Antibody recognition of a bacterial GYD domain

The target is a bacterial GYD domain-containing protein, shown here as what may be a single domain.

Target sequence: MSTYILFGTYSQDALKKISPRRTAGAAALIKKHGGELKAGYALLGKVDIILIADFPDNAKAMKASIELTRQLGIGFQTAPAVSVEFFDNMMS

The site spans a largely helical stretch from K16 to K31, the strand from E36 to G40, and Q71 and L72 on another helix. The binder is an antibody Fv.

Starting design: VH: EVQLVESGGGLVQPGGSLRLSCAASGFSIKYSYMSWVRQAPGKGLEWVSVISLFGGTSYADSVKGRFTISRHNSKNTLYLQMNSLRAEDTAVYYCARIDLTGDVWGQGTTVTVSS VL: DIVMTQSPSFLSASVGDRVTITCRASQGIGYNLAWYQQKPGKAPKLLIYAADSLASGVPSRFSGSGSGTEFTLTISSLQPEDFATYYCQQETGSPPYTFGQGTKLEIK

Co-folded model of the target and the binder:
């Protein structure tokens, strides 16, 4: 399992229909594709939402990101990530 | 097959306590948006409590301080601990998983608070 | 708390009729409204979410509309299985997520 950060930008339609159901739907879709949603944050700025999730590999993360975009109307860009602690150890 | 089954209802005196259980099958309750809703005899639906994806909880004012929602992930079970029960808590209690385009509801368990 | 008021509380109609039920919120809730159907002795069933989106498996004769404080559930041609009690529920970001008092739809 590797960590991914999903950076989301709302479409106009998605902005009209923000709801707790949509976050529940995101968690279910991530799980369907072999992942686990770990955290989510709404943001001020260019990106509207961040989801932090684990996936087994890039292919599963990519499929989940596309399905989330299709079903939620939130344009996701997804990046693999490691913790700062792991990064510091790796560079030491 | 996705299913929710409530249990733990019964007859209890005012001031008493009950713990309701909601056993989930066919899906994981971990990171599920779960709710309790009640319906008094002959009355409408009343939202009682919710537990969010990451464990945040909220309660209706009528039950705040007396009821506690929780889940046990390894048992795949949602709970409602009900303390200091009153006659007006008499109802059928439903648990539900709230999803994007559909819900899963249990059949309900009956709580009767009477002397 | 956001008070949800349904109108009418009781409605009598015939098979084939077009039926409209309204729900009014005491303050703006955007599109955060769900409609539920409940038959006696059964759990509620989701019909409409996000004010106007049809829930999975729900017949197309059901539709929802509205935003802000006024919302409508429409059944375009009543079927025998549609005689039930209908509830609106607001689902705006902060709980409580209050229900309307219900509308009982009976056969004429």

Binder residues are marked VH or VL and numbered sequentially along each chain; unmarked residues are the target's. All structures and binding outcomes here are computed, not measured. Each design is made from, and compared with, the reference: the best design so far, initially the starting one.

The first design is VH L53I + VL Y31W + VL E91G. VH L53 rests against T23, A24 and A27, VL Y31 against K16 and K17, and VL E91 forms a salt bridge with R21. Predicted affinity is lower, and the reference stands. The complex cannot be placed reliably, so the contacts offer no explanation.

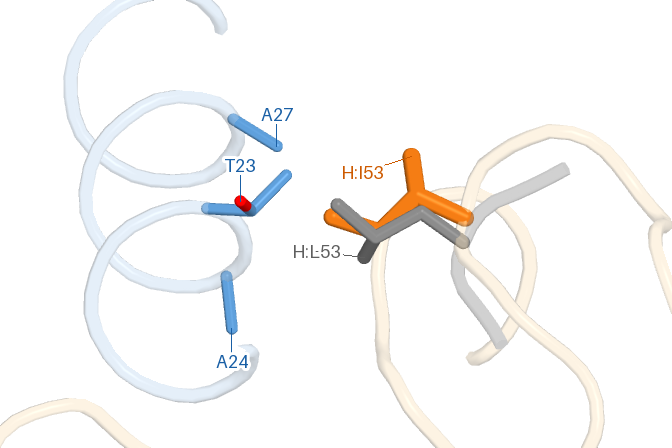
VH L53I beside T23, A24 and A27, with the old side chain gray, the new one orange and target residues blue. Here and below, any dashes link polar atoms that lie close in one sampled model; some don't hold up in repeat predictions, and the text doesn't count them.

In VH S32L + VL Y97W, the serine has no stable contact and the tyrosine only grazes P20. The modelled interface improves, making this the reference. VH L32 lies across A27, A28 and K31, while VL W97 covers P20. Both probably help by burying nonpolar surface that the smaller residues missed.

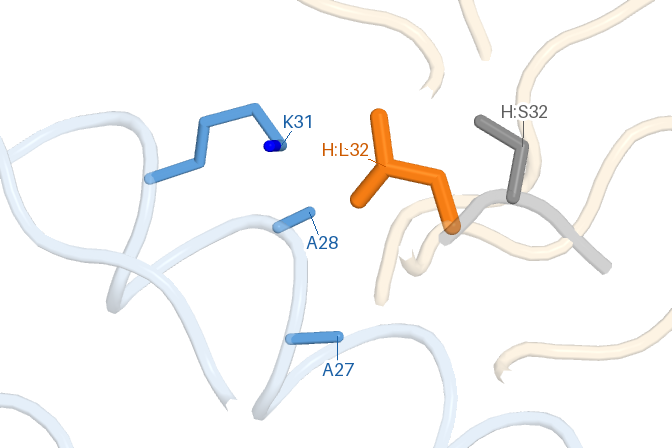
VH S32L with A27, A28 and K31.

VH Y31N + VL S53D replaces a tyrosine lying against E36 and K38, and a serine that brushes K17. The pair is predicted to strengthen binding and is kept. VH N31 hydrogen-bonds to E36 and the L37 backbone, and VL D53 gains a salt bridge with K17. Either polar match could account for the gain.

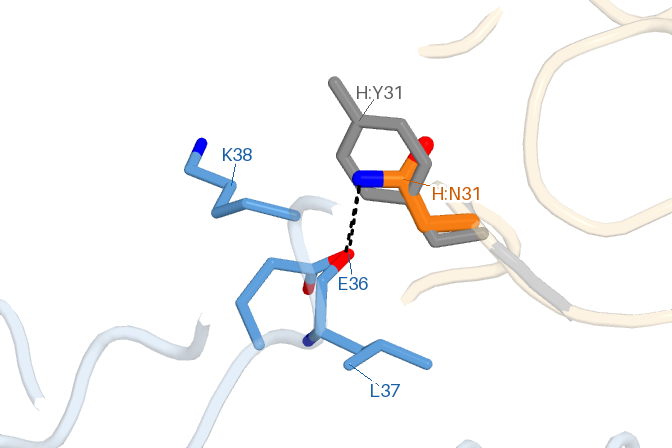
VH Y31N with E36, L37 and K38.

VH L32V + VL Y49W alters the leucine on A27, A28 and K31 and a framework tyrosine against R21. Predicted binding is greatly reduced, and both are dropped. The tryptophan still meets R21, but valine retains only K31, suggesting that it is too short to reach the alanines.

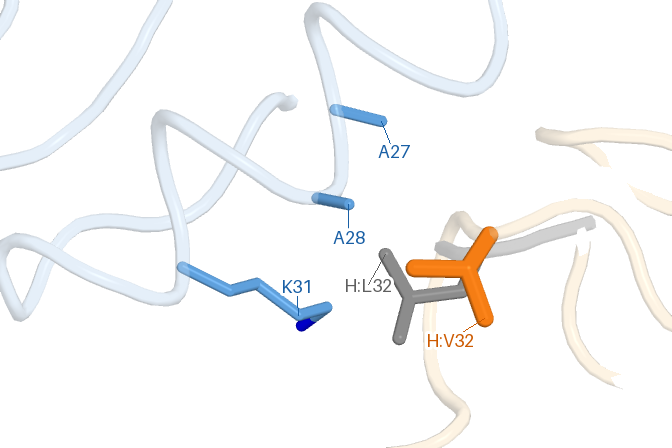
VH L32V with A27, A28 and K31.

VH L32I + VL G93E changes the same leucine and a glycine at the edge of P20. This design comes out far behind in the prediction and is set aside. The glutamate adds no contact, and isoleucine loses A28. Branching next to the backbone, shared with valine, may fit this helix face poorly.

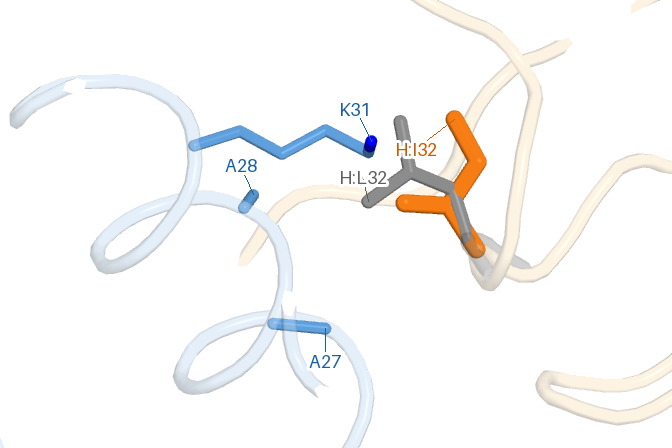
VH L32I with A27, A28 and K31.

In VH S28T + VH T101D + VH G102H, only the serine starts with a steady partner, K31. Predicted affinity is higher, and all three enter the reference. VH T28 hydrogen-bonds to K31, VH H102 skims R21, and VH D101 makes no lasting contact. Nearby, VH L100 gains a backbone hydrogen bond to R21 and touches L72, so some benefit may be indirect.

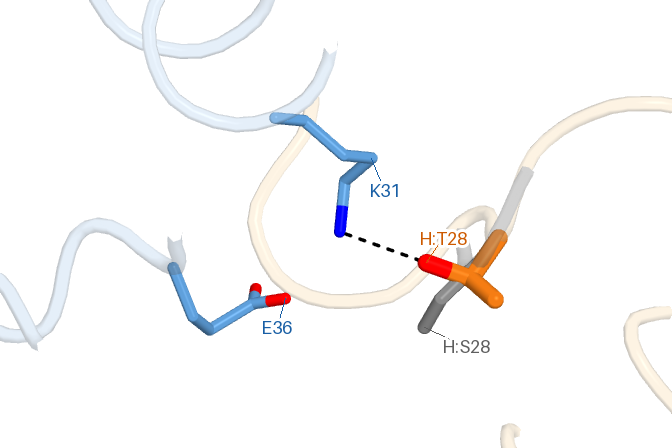
VH S28T with K31 and E36.

Next comes VH N31G + VH I98L + VH D99L + VL G93D. The old residues respectively bond to E36 and L37, touch A24, bond through the backbone to R21, and graze P20. The modelled interface deteriorates sharply, leaving the reference in place. VH L98 adds R21, VH L99 keeps the backbone bond, and VL D93 meets P20. Glycine, however, forfeits both strand hydrogen bonds, a plausible cost.

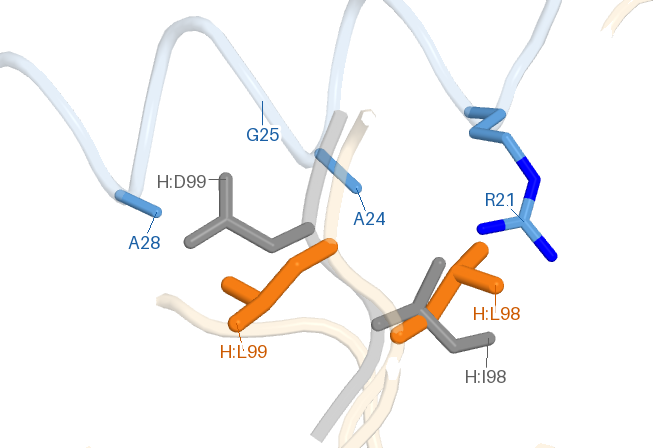
VH D99L and VH I98L with R21, A24, G25 and A28.

VH K30R + VH L32S exchanges a lysine that touches E36 and bonds through its backbone to K31, along with the leucine on A27, A28 and K31. Predicted binding is reduced, so neither is kept. Arginine forms a salt bridge with E36 and serine hydrogen-bonds to K31. These apparently cannot repay the lost leucine packing and the strand bonds that VH N31 also loses.

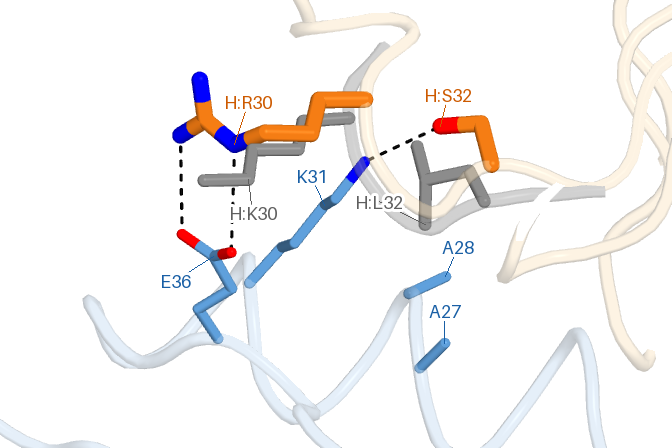
VH K30R and VH L32S with A27, A28, K31 and E36.

VH T28L + VH N31R + VH F54V + VH L100F changes residues that engage, in order, K31; E36 and L37; L37 to A39; and R21, Q71 and L72. Predicted affinity is much lower, and the reference holds. VH F100 adds R22, and VH R31 pairs with E36 but approaches the like-charged K38. VH L28 loses the hydrogen bond and VH V54 leaves the strand, so several losses probably combine.

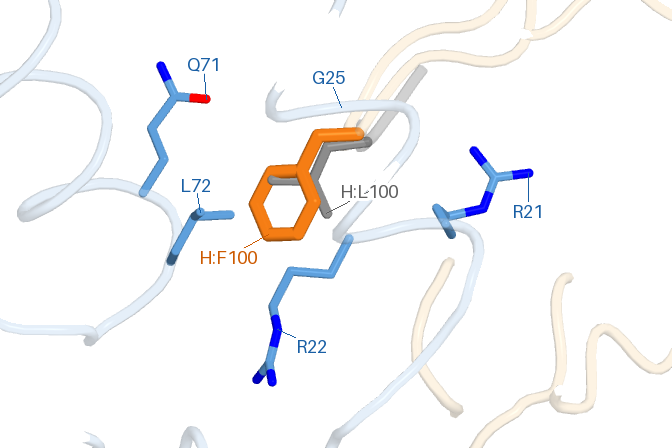
VH L100F with R21, R22, G25, Q71 and L72.

In VH L53F + VH F54Y + VH D103E + VL S94N, the leucine touches A27, the phenylalanine covers L37 to A39, the aspartate pairs with R21, and the serine has no steady partner. The design comes out ahead in the prediction and becomes the reference. VH F53 takes over the strand and also reaches T23, while VH E103 preserves the salt bridge. VH Y54 and VL N94 make no stable contact. One ring spanning helix and strand is the likely advantage.

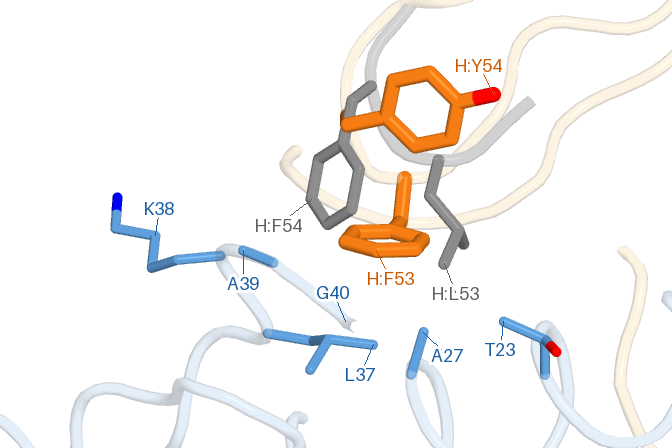
VH L53F and VH F54Y with T23, A27 and L37 to G40.

VH F53L + VH E103D reverts that ring and the acid paired with R21. This is predicted to weaken binding, and the reference stays. Aspartate maintains the salt bridge, whereas leucine holds only L37, pointing to the ring as the more important difference.

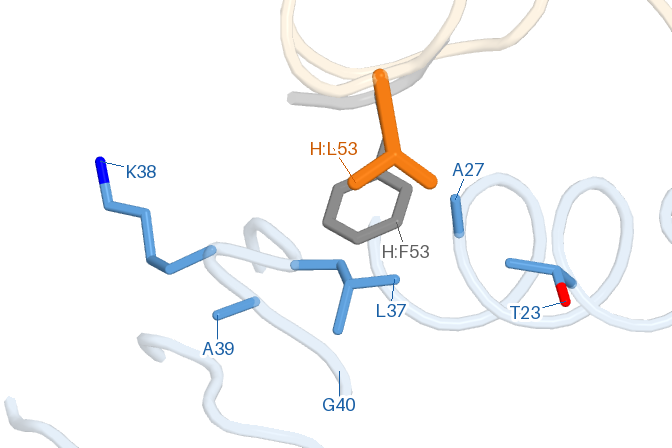
VH F53L with T23, A27 and L37 to G40.

VH K30R + VH L32S + VH Y54F + VL D53S alters a lysine near K31 and K38, the leucine on the helix, an unengaged tyrosine and an aspartate paired with K17. Predicted binding is much reduced, and the set is discarded. VH R30 pairs with E36 and VH F54 meets K38 and A39. The serines, though, give up the alanine packing and a K17 salt bridge, which probably matter more.

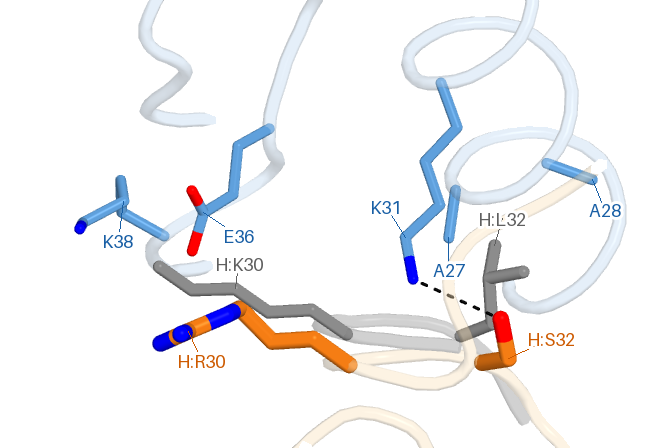
VH K30R and VH L32S with A27, A28, K31, E36 and K38.

VH F53Y + VL Y31D + VL E91Y changes the ring between helix and strand, the tyrosine on K16 and K17, and a glutamate paired with R21. The modelled interface deteriorates markedly, and none is retained. VH Y53 keeps its contacts and adds a bond to the G40 backbone, so suspicion falls on VL. There, VL D31 scarcely reaches K16, VL Y91 touches R21 without balancing its charge, and VL Y36 loses its hydrogen bond to R21.

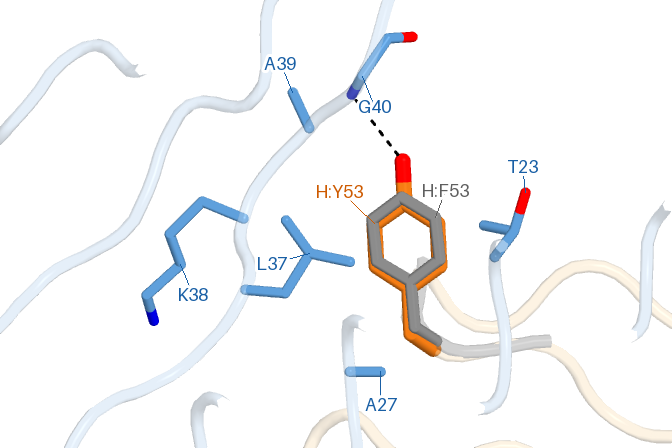
VH F53Y with T23, A27 and L37 to G40.

In VH N31F + VH L32S + VH F53I + VH L100M, the old residues respectively bond to L37, cover A27, A28 and K31, span T23 and the strand, and meet R21 and Q71. The prediction puts this design far behind the reference, which remains. Methionine reaches R22 and L72 but loses the backbone bond to R21. VH F31 gives up L37, VH S32 the alanines and VH I53 the strand, likely compounding the loss.

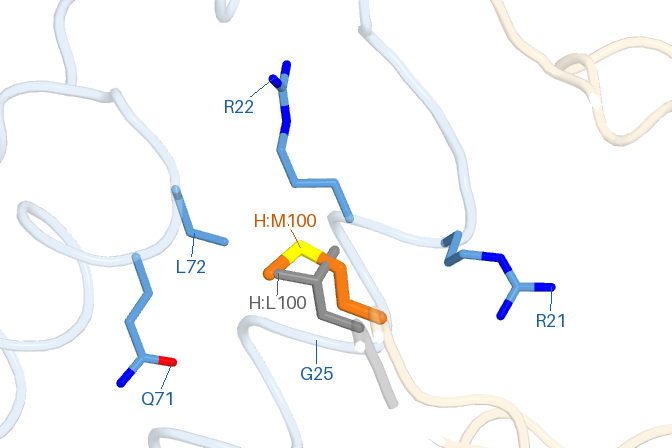
VH L100M with R21, R22, G25, Q71 and L72.

VH L32I + VH L100F + VL D53V replaces the leucine on A27, A28 and K31, the leucine at R21 and Q71, and an aspartate paired with K17. Predicted affinity is far lower, and the mutations are dropped. Phenylalanine spreads over R22, G25, A26, L29, Q71 and L72 but leaves R21. Isoleucine again misses A28, and valine cannot form a salt bridge. The broader nonpolar contact seemingly fails to compensate.

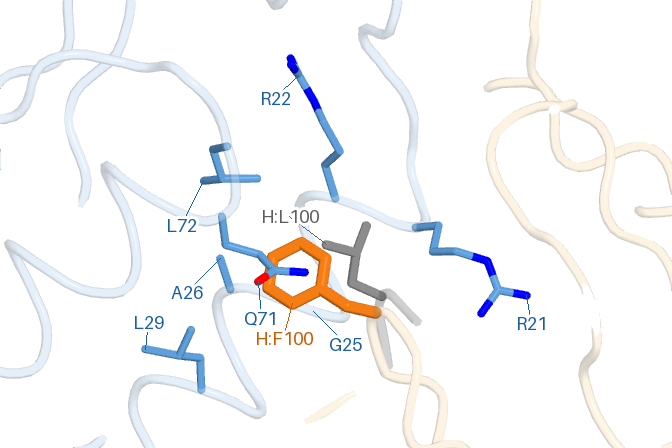
VH L100F with R21, R22, G25, A26, L29, Q71 and L72.

The best design is therefore the reference set by VH L53F + VH F54Y + VH D103E + VL S94N. It also carries VH S28T + VH Y31N + VH S32L + VH T101D + VH G102H + VL S53D + VL Y97W. Its interface is confidently modelled, and its predicted binding is greatly improved over the start.

Final design: VH: EVQLVESGGGLVQPGGSLRLSCAASGFTIKNLYMSWVRQAPGKGLEWVSVISFYGGTSYADSVKGRFTISRHNSKNTLYLQMNSLRAEDTAVYYCARIDLDHEVWGQGTTVTVSS VL: DIVMTQSPSFLSASVGDRVTITCRASQGIGYNLAWYQQKPGKAPKLLIYAADDLASGVPSRFSGSGSGTEFTLTISSLQPEDFATYYCQQETGNPPWTFGQGTKLEIK

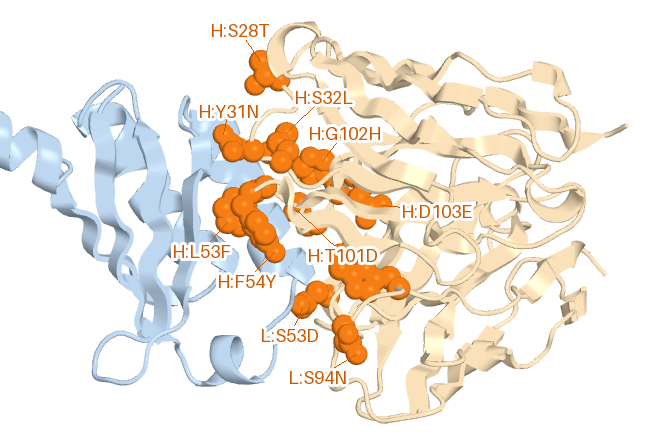
The final complex, with the target pale blue, the binder pale orange and side chains that differ from the start as orange spheres.

On this target, the predictions favor acids at the basic end of the site: VH E103 and VL E91 for R21, and VL D52 and VL D53 for K17. R21 is further held by VL Y36, VL L46, VL Y49 and the backbone of VH D99 and VH L100. Nonpolar surfaces call for close fits, with leucine at VH 32 over A27 and A28, phenylalanine at VH 53 between T23 and the strand, tryptophan at VL 97 on P20, and tyrosine at VL 31 along K16 and K17. Small polar residues suit VH 28, facing K31, and VH 31, facing the L37 backbone.

The predictions disfavor short or beta-branched residues at VH 32, aliphatic replacements for VH F53, and removal of the acids facing K17 and R21. Because mutations always come in groups, these preferences are inferences, but new contacts elsewhere repeatedly fail to make up for losing these anchors.